The starting design is a nanobody with no convincing predicted position on its target, an HTH hxlR-type domain-containing protein from the Terrabacteria group.

Target sequence: MVEFLCGLDAAVAVVGGKWKPLILWALSVEPRRTGELRRELSGVSEKVLTQQLRELERDGVVHREIHQQVPPKVVYRLTRKGAALDRALRPLGEWGEEHMDAIREVRA

Starting nanobody: DVQLVESGGGLVQAGGSLRLSCAASGFDFELYNLYWGRQAPGKGREWVSFIGQFSDDTAYASSVKGRFTISRDNAKNTLYLQMNNLKPEDTALYYCAKENWDIDEDDPFSWGQGTQVTVSS

In silico complex, binder last:
Amino acid sequence: MVEFLCGLDAAVAVVGGKWKPLILWALSVEPRRTGELRRELSGVSEKVLTQQLRELERDGVVHREIHQQVPPKVVYRLTRKGAALDRALRPLGEWGEEHMDAIREVRA
Amino acid sequence: DVQLVESGGGLVQAGGSLRLSCAASGFDFELYNLYWGRQAPGKGREWVSFIGQFSDDTAYASSVKGRFTISRDNAKNTLYLQMNNLKPEDTALYYCAKENWDIDEDDPFSWGQGTQVTVSS
């Protein structure tokens, strides 16, 4: 049985790592196909991106849709829960923007 | 190189069955959404069936729903189409396809050469 220390622990379990928050940001702009996401998220491998999307769907944050057209296409979008999570991440992104140069310098 | 090689086509009487295979290589098969399409004489290419990456979610064109079944075997890098209760209007060249991620909008798929299915009345 999974146990969490607090809400932050649960949130990090869902969005922890580099790629998941960035996937949420990309999807907050518009629904996207996997290839479009890979293009937006420079450096992510096919395997990692696909696994990240599968995990986000399992957690109810992302929804995979099959658009009935010729040919059909598969598109990802945020769920209502996913959109709420994206909004909760915005202040974290703002903090990052404010401190990005200092973080870069320390890690150089 | 991406390679998609269809087989299993042939001549069959109306009401009969065929099973098409698509042998795939040159890419990480399980990561991709996969498709069957077809092109009848004098017509444009139309989609037939879809099977999703990582899952068993499937979709079918209304003209084949209930008669055709798409499946995949990721261990063998092979896509299948079981076609039952075939009709003369199913006569076409059948192609398998995979979705490309980094291809421009004009050619978002890699297609095989196709296998001919001919259904006689």

Every structure and effect on binding here is a computational judgement, not a measurement. Residues are numbered sequentially along each chain, without an antibody numbering scheme.

## Design 1: N33D and D57E

Do N33D in CDR1 and D57E in CDR2 leave affinity unchanged? No, predicted affinity increases, and the binder now takes up a defined position. Both acidic side chains form salt bridges with the target's R64, while D33 rests against target V74 and E57 against target R64 and I66. Pairing with the arginine plausibly anchors the binder, though neither swap can take sole credit. Both are carried forward.

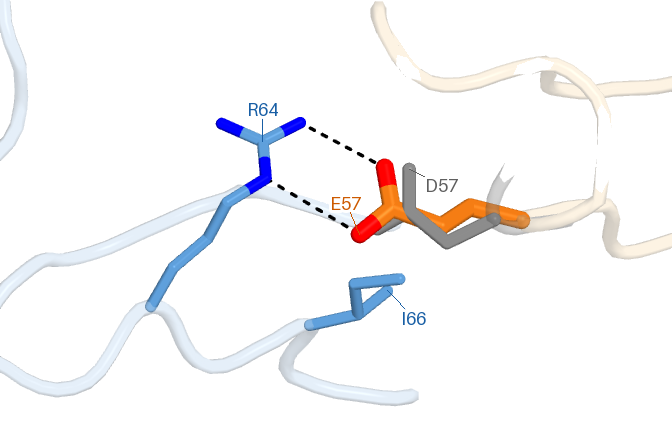
D57E is shown with the old side chain in gray, the new one in orange, and target R64 and I66 in blue. Throughout, dashed lines are the polar contacts of just the one model drawn; a bond that most other predictions lack is treated as absent in the text.

## Design 2: E105S

Is E105S in CDR3 an upgrade over the best design so far? No, it is a sideways move for predicted binding. Neither glutamate nor serine keeps a steady contact with the target, which probably explains why the charge matters little. E105 stays.

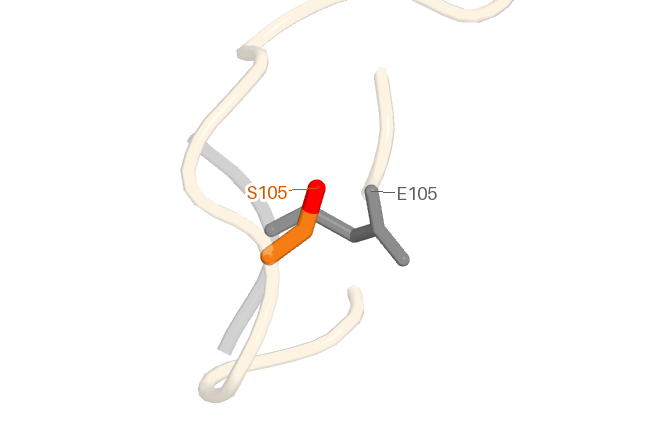
E105S is shown, with no target residue near enough to draw.

## Design 3: Q53L, W101M and I103P

Do Q53L in CDR2 and W101M and I103P in CDR3 bring stronger binding? No, modelled binding weakens. Leucine cannot make glutamine's hydrogen bond to target R54, and methionine loses tryptophan's contacts with target G35 and R38. Proline adds a backbone hydrogen bond to target R39, but binder Y35, W47 and F50 lose packing against target P71 or P72. The swaps are dropped.

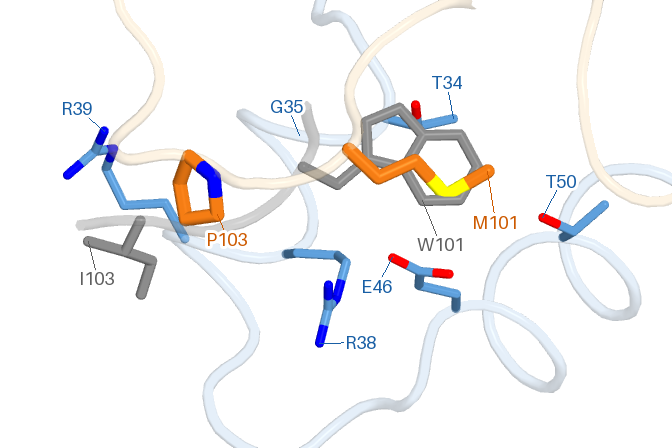
W101M and I103P are shown with target T34, G35, R38, R39 and E46.

## Design 4: L31S, Y35D and W101Y

What's the verdict on L31S and Y35D in CDR1, together with W101Y? Unfavourable, with much weaker predicted binding and no reliable placement. Before the swaps, L31 lies against target K47 and T50, and Y35 against target P71 and P72. Small polar replacements probably give up that packing, though W101Y may share the blame. None is kept.

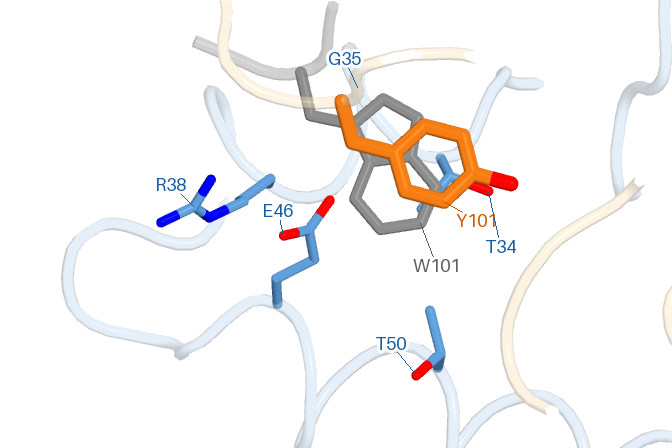
W101Y is shown with target T34, G35, R38 and E46.

## Design 5: E30Q and Q53W

Do E30Q in CDR1 and Q53W favour binding or disfavour it? They are predicted to disfavour it, and are set aside. Q30 gains a backbone hydrogen bond to target R54, and W53 spreads over target T50, L53, R54, R64 and Y76. Losing Q53's hydrogen bond, or the negative charge near that same R54, may outweigh the wider contact.

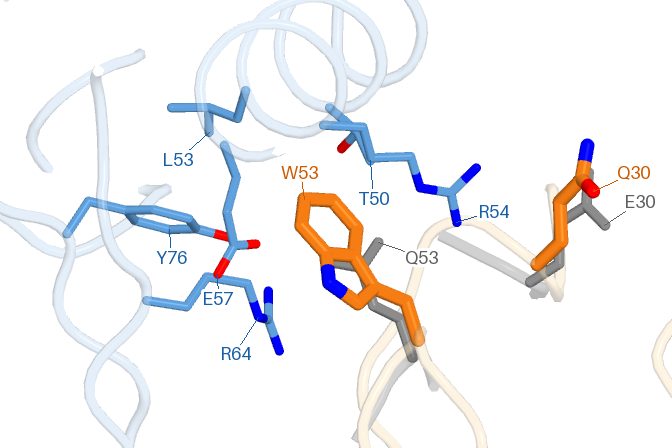
Q53W and E30Q are shown with target T50, L53, R54, R64 and Y76.

## Design 6: Y32N and F50Y

Does the nanobody bind better with Y32N in CDR1 and F50Y in CDR2? No, computed binding is worse. The shorter asparagine loses tyrosine's hydrogen bond to target E46. Y50 gains one to target R64 but leaves target I66, and binder Q53 loses its bond to target R54. A new salt bridge from binder D102 to target R38 apparently cannot compensate, and both swaps are dropped.

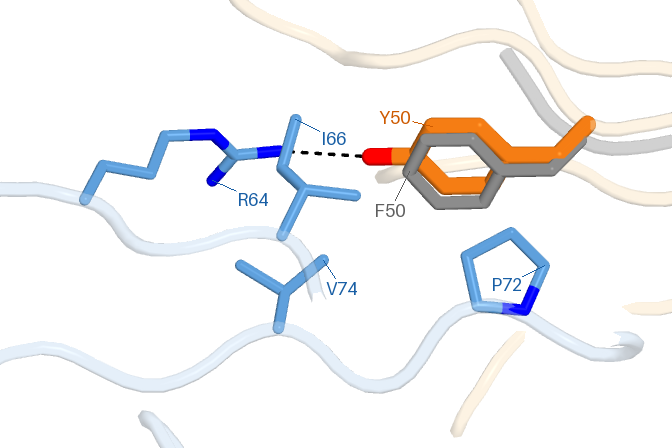
F50Y is shown with target R64, I66, P72 and V74.

## Design 7: Y32L and E99Y

Do Y32L and the CDR3 swap E99Y leave affinity intact? Yes, predicted affinity holds. L32 lets go of target E46, and Y99 gives up the salt bridge to target R33. However, target E46 gains a salt bridge from binder K98 and a hydrogen bond from binder W101, which may offset the losses. The best design so far stands.

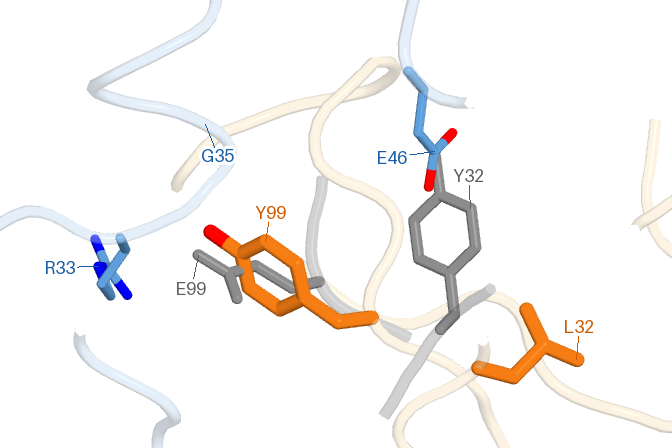
E99Y and Y32L are shown with target R33, G35 and E46.

## Design 8: Q53F

Is Q53F an upgrade? No, modelled binding stays about level. Phenylalanine trades the hydrogen bond to target R54 for packing against target T50 and R54, and still touches R64. That bond therefore seems dispensable when a suitable ring takes its place. Q53 stays.

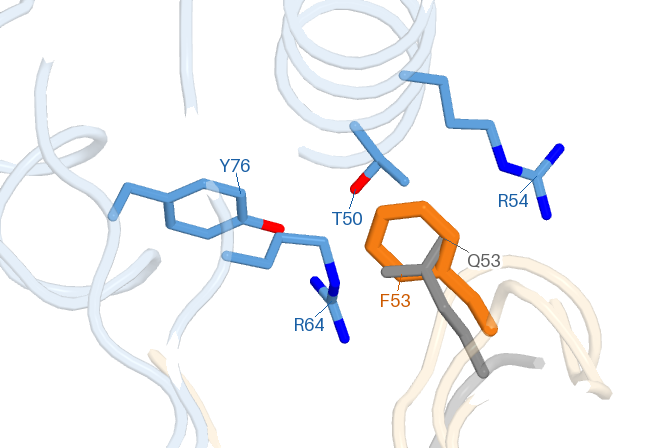
Q53F is shown with target T50, R54, R64 and Y76.

## Design 9: Y35R, E99S and W101M

Do Y35R, E99S and W101M produce stronger binding? No, binding is expected to weaken. R35 keeps the hydrogen bond to the backbone of target P72, but loses the proline packing that suits a flat aromatic ring. S99 gives up the salt bridge to target R33, and M101 makes no lasting contact. All three are discarded.

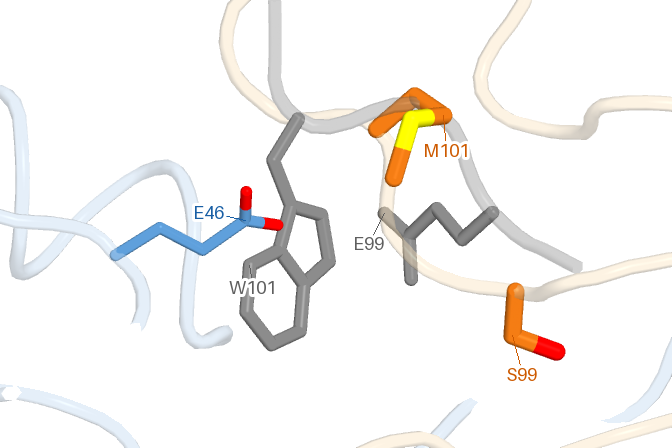
W101M and E99S are shown near target E46, with the old binder overlaid on the new pose.

## Design 10: F50T, A59I and F109W

What's the verdict on F50T and A59I in CDR2, with F109W in CDR3? Unfavourable: predicted binding weakens and the binder's position becomes uncertain. Beforehand, F50 covers target I66, P72 and V74, A59 grazes target Q68 and P72, and F109 meets target P71. Threonine may be too small and polar for that hydrophobic patch, but its effect is not isolated. None carries forward.

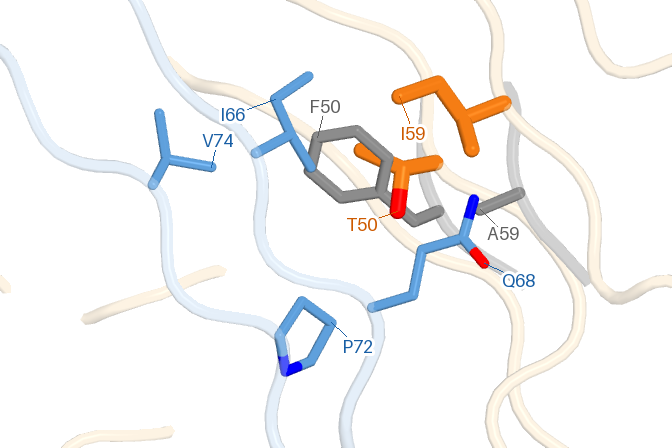
F50T and A59I are shown with target I66, Q68, P72 and V74.

## Design 11: D33L, Y35M and W101S

Do D33L, Y35M and W101S help binding or hinder it? They greatly hinder predicted binding, leaving no dependable pose. Leucine cannot form a salt bridge with target R64, methionine lacks the hydroxyl for bonding to target P72, and serine offers little surface to target T34, G35 and E46. Disturbing all these areas together probably explains the large drop. The swaps are rejected.

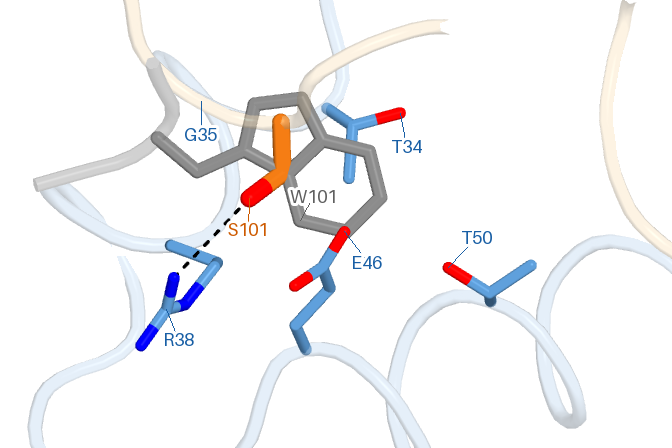
W101S is shown with target T34, G35, R38 and E46.

## Design 12: F54M

Does the nanobody bind better with F54M in CDR2? No, about the same, by prediction. Phenylalanine leans on target R64, whereas methionine finds no steady partner, suggesting that this contact contributes little. F54 stays.

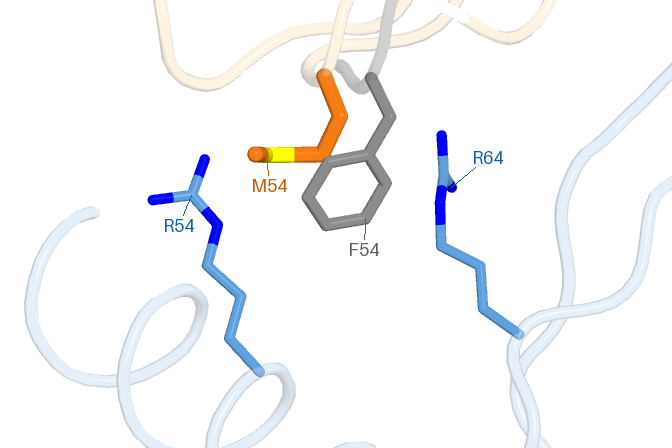
F54M is shown with target R54 and R64.

## Design 13: Q53L and W101M

Do Q53L and W101M leave affinity intact? No, computed affinity drops. L53 loses the hydrogen bond to target R54, and M101 keeps target T34 and E46 but loses G35 and R38. The pair is discarded, and its result shows that a decline like that of design 3 does not require I103P.

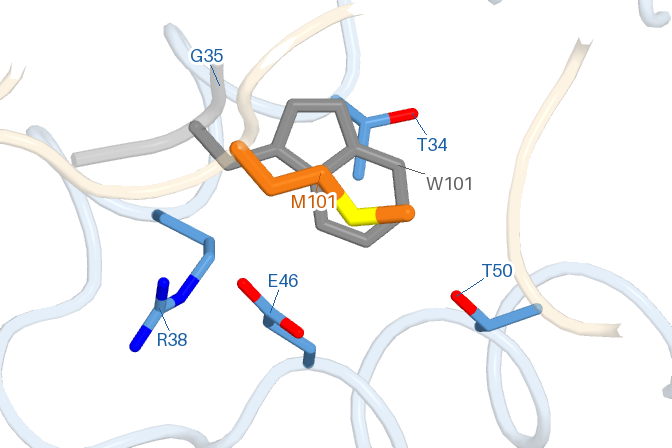
W101M is shown with target T34, G35, R38 and E46.

## Design 14: L31I, I103P and P108L

Are L31I in CDR1 and I103P and P108L in CDR3 an upgrade? Yes, predicted binding improves. I31 keeps target T50 and exchanges K47 for E46. P103 lies against target R38 as well as R39, and L108 brushes target R33, where proline had no stable contact. Moving the proline may shape CDR3 to fit these arginines, but the credit belongs to the set, which becomes part of the best design so far.

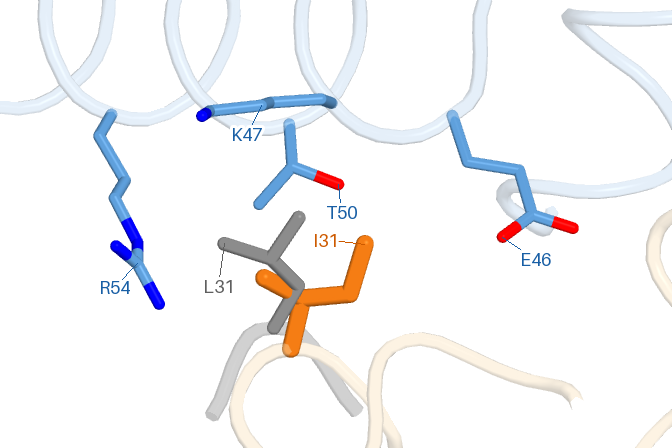
L31I is shown with target E46, K47, T50 and R54.

## Design 15: W101M

Does W101M alone bring stronger binding? No, modelled binding weakens. Methionine retains the packing against target T34, G35 and E46 and the backbone hydrogen bond to R38, so the contacts do not explain the loss. Tryptophan's broad, rigid ring may fit this surface more snugly than a flexible chain does. W101 stays.

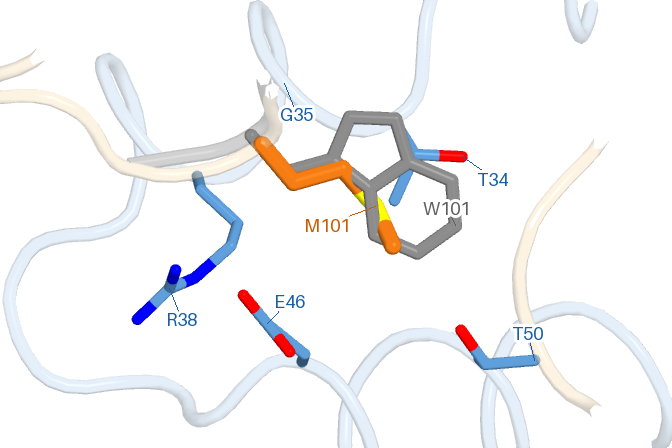
W101M is shown among target T34, G35, R38, E46 and T50.

## Design 16: W101Y and L108Q

What's the verdict on W101Y with L108Q? Unfavourable, with weaker binding expected. Tyrosine reaches target T34 and E46 but loses G35 and R38. Q108 only grazes target R33, as leucine does. A smaller aromatic ring may be insufficient at 101, although L108Q could contribute. Neither is kept.

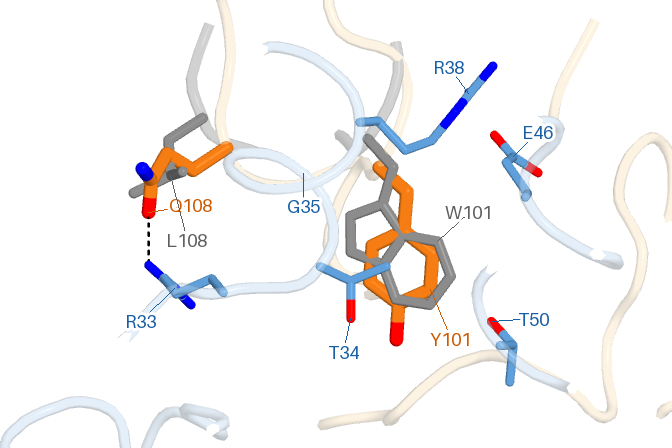
W101Y and L108Q are shown with target R33, T34, G35, R38 and E46.

## Design 17: F109L

Does F109L in CDR3 favour binding or disfavour it? It is predicted to favour it, and is kept. Leucine touches target P71 more lightly than phenylalanine does. Meanwhile, binder N100 gains a backbone hydrogen bond to target R33, and binder E99 stops packing against that arginine but keeps its salt bridge. The smaller side chain may let the loop settle more comfortably.

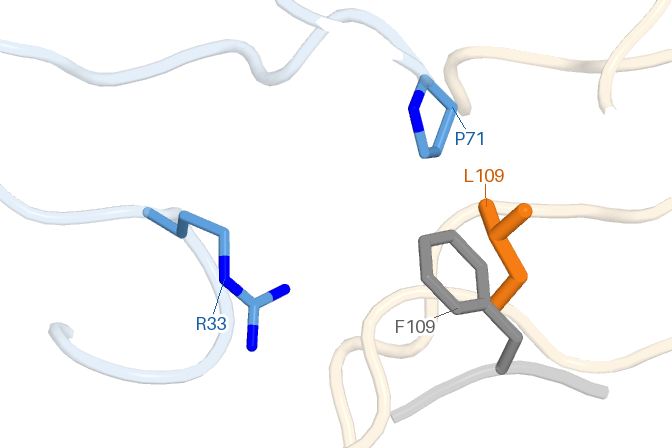
F109L is shown with target R33 and P71.

## What the target wants

Design 17 is the best overall, with far better predicted binding than the start. It carries L31I, N33D, D57E, I103P, P108L and F109L.

Final nanobody: DVQLVESGGGLVQAGGSLRLSCAASGFDFEIYDLYWGRQAPGKGREWVSFIGQFSDETAYASSVKGRFTISRDNAKNTLYLQMNNLKPEDTALYYCAKENWDPDEDDLLSWGQGTQVTVSS

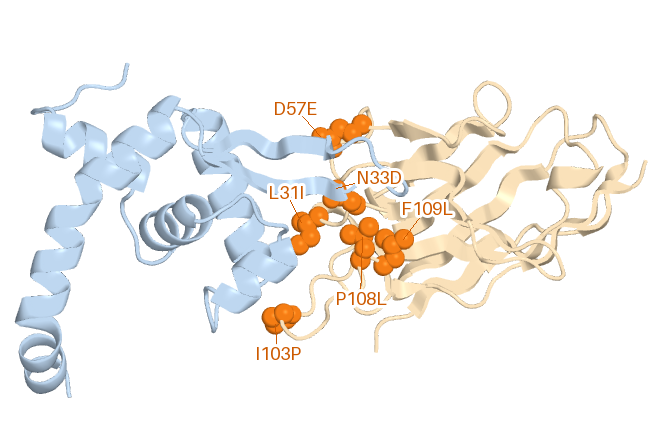
The final complex shows the target in pale blue and the binder in pale orange, with side chains that differ from the start as orange spheres.

The predictions favour acidic side chains facing the target's arginines: binder D33 and E57 at R64, E99 at R33, and D106 at R39. They also favour aromatic packing, with binder Y35, framework W47 and F50 covering the target's hydrophobic patch of I66, V70, P71, P72 and V74. Tryptophan is preferred at binder position 101, against target T34 and E46, since every design that replaces it fares worse.

Around these contacts, the predictions favour moderately sized nonpolar residues: binder I31, P103 and L108 as a group, and L109 on its own evidence. There is some latitude elsewhere in the binder, as 53 accepts glutamine or phenylalanine, 54 phenylalanine or methionine, and 105 glutamate or serine.

They argue against replacing binder W101 and, less directly because those swaps come in combinations, D33, Y35 or F50. They also caution against adding bulk simply to touch more of the target, since wider contact need not mean stronger predicted binding.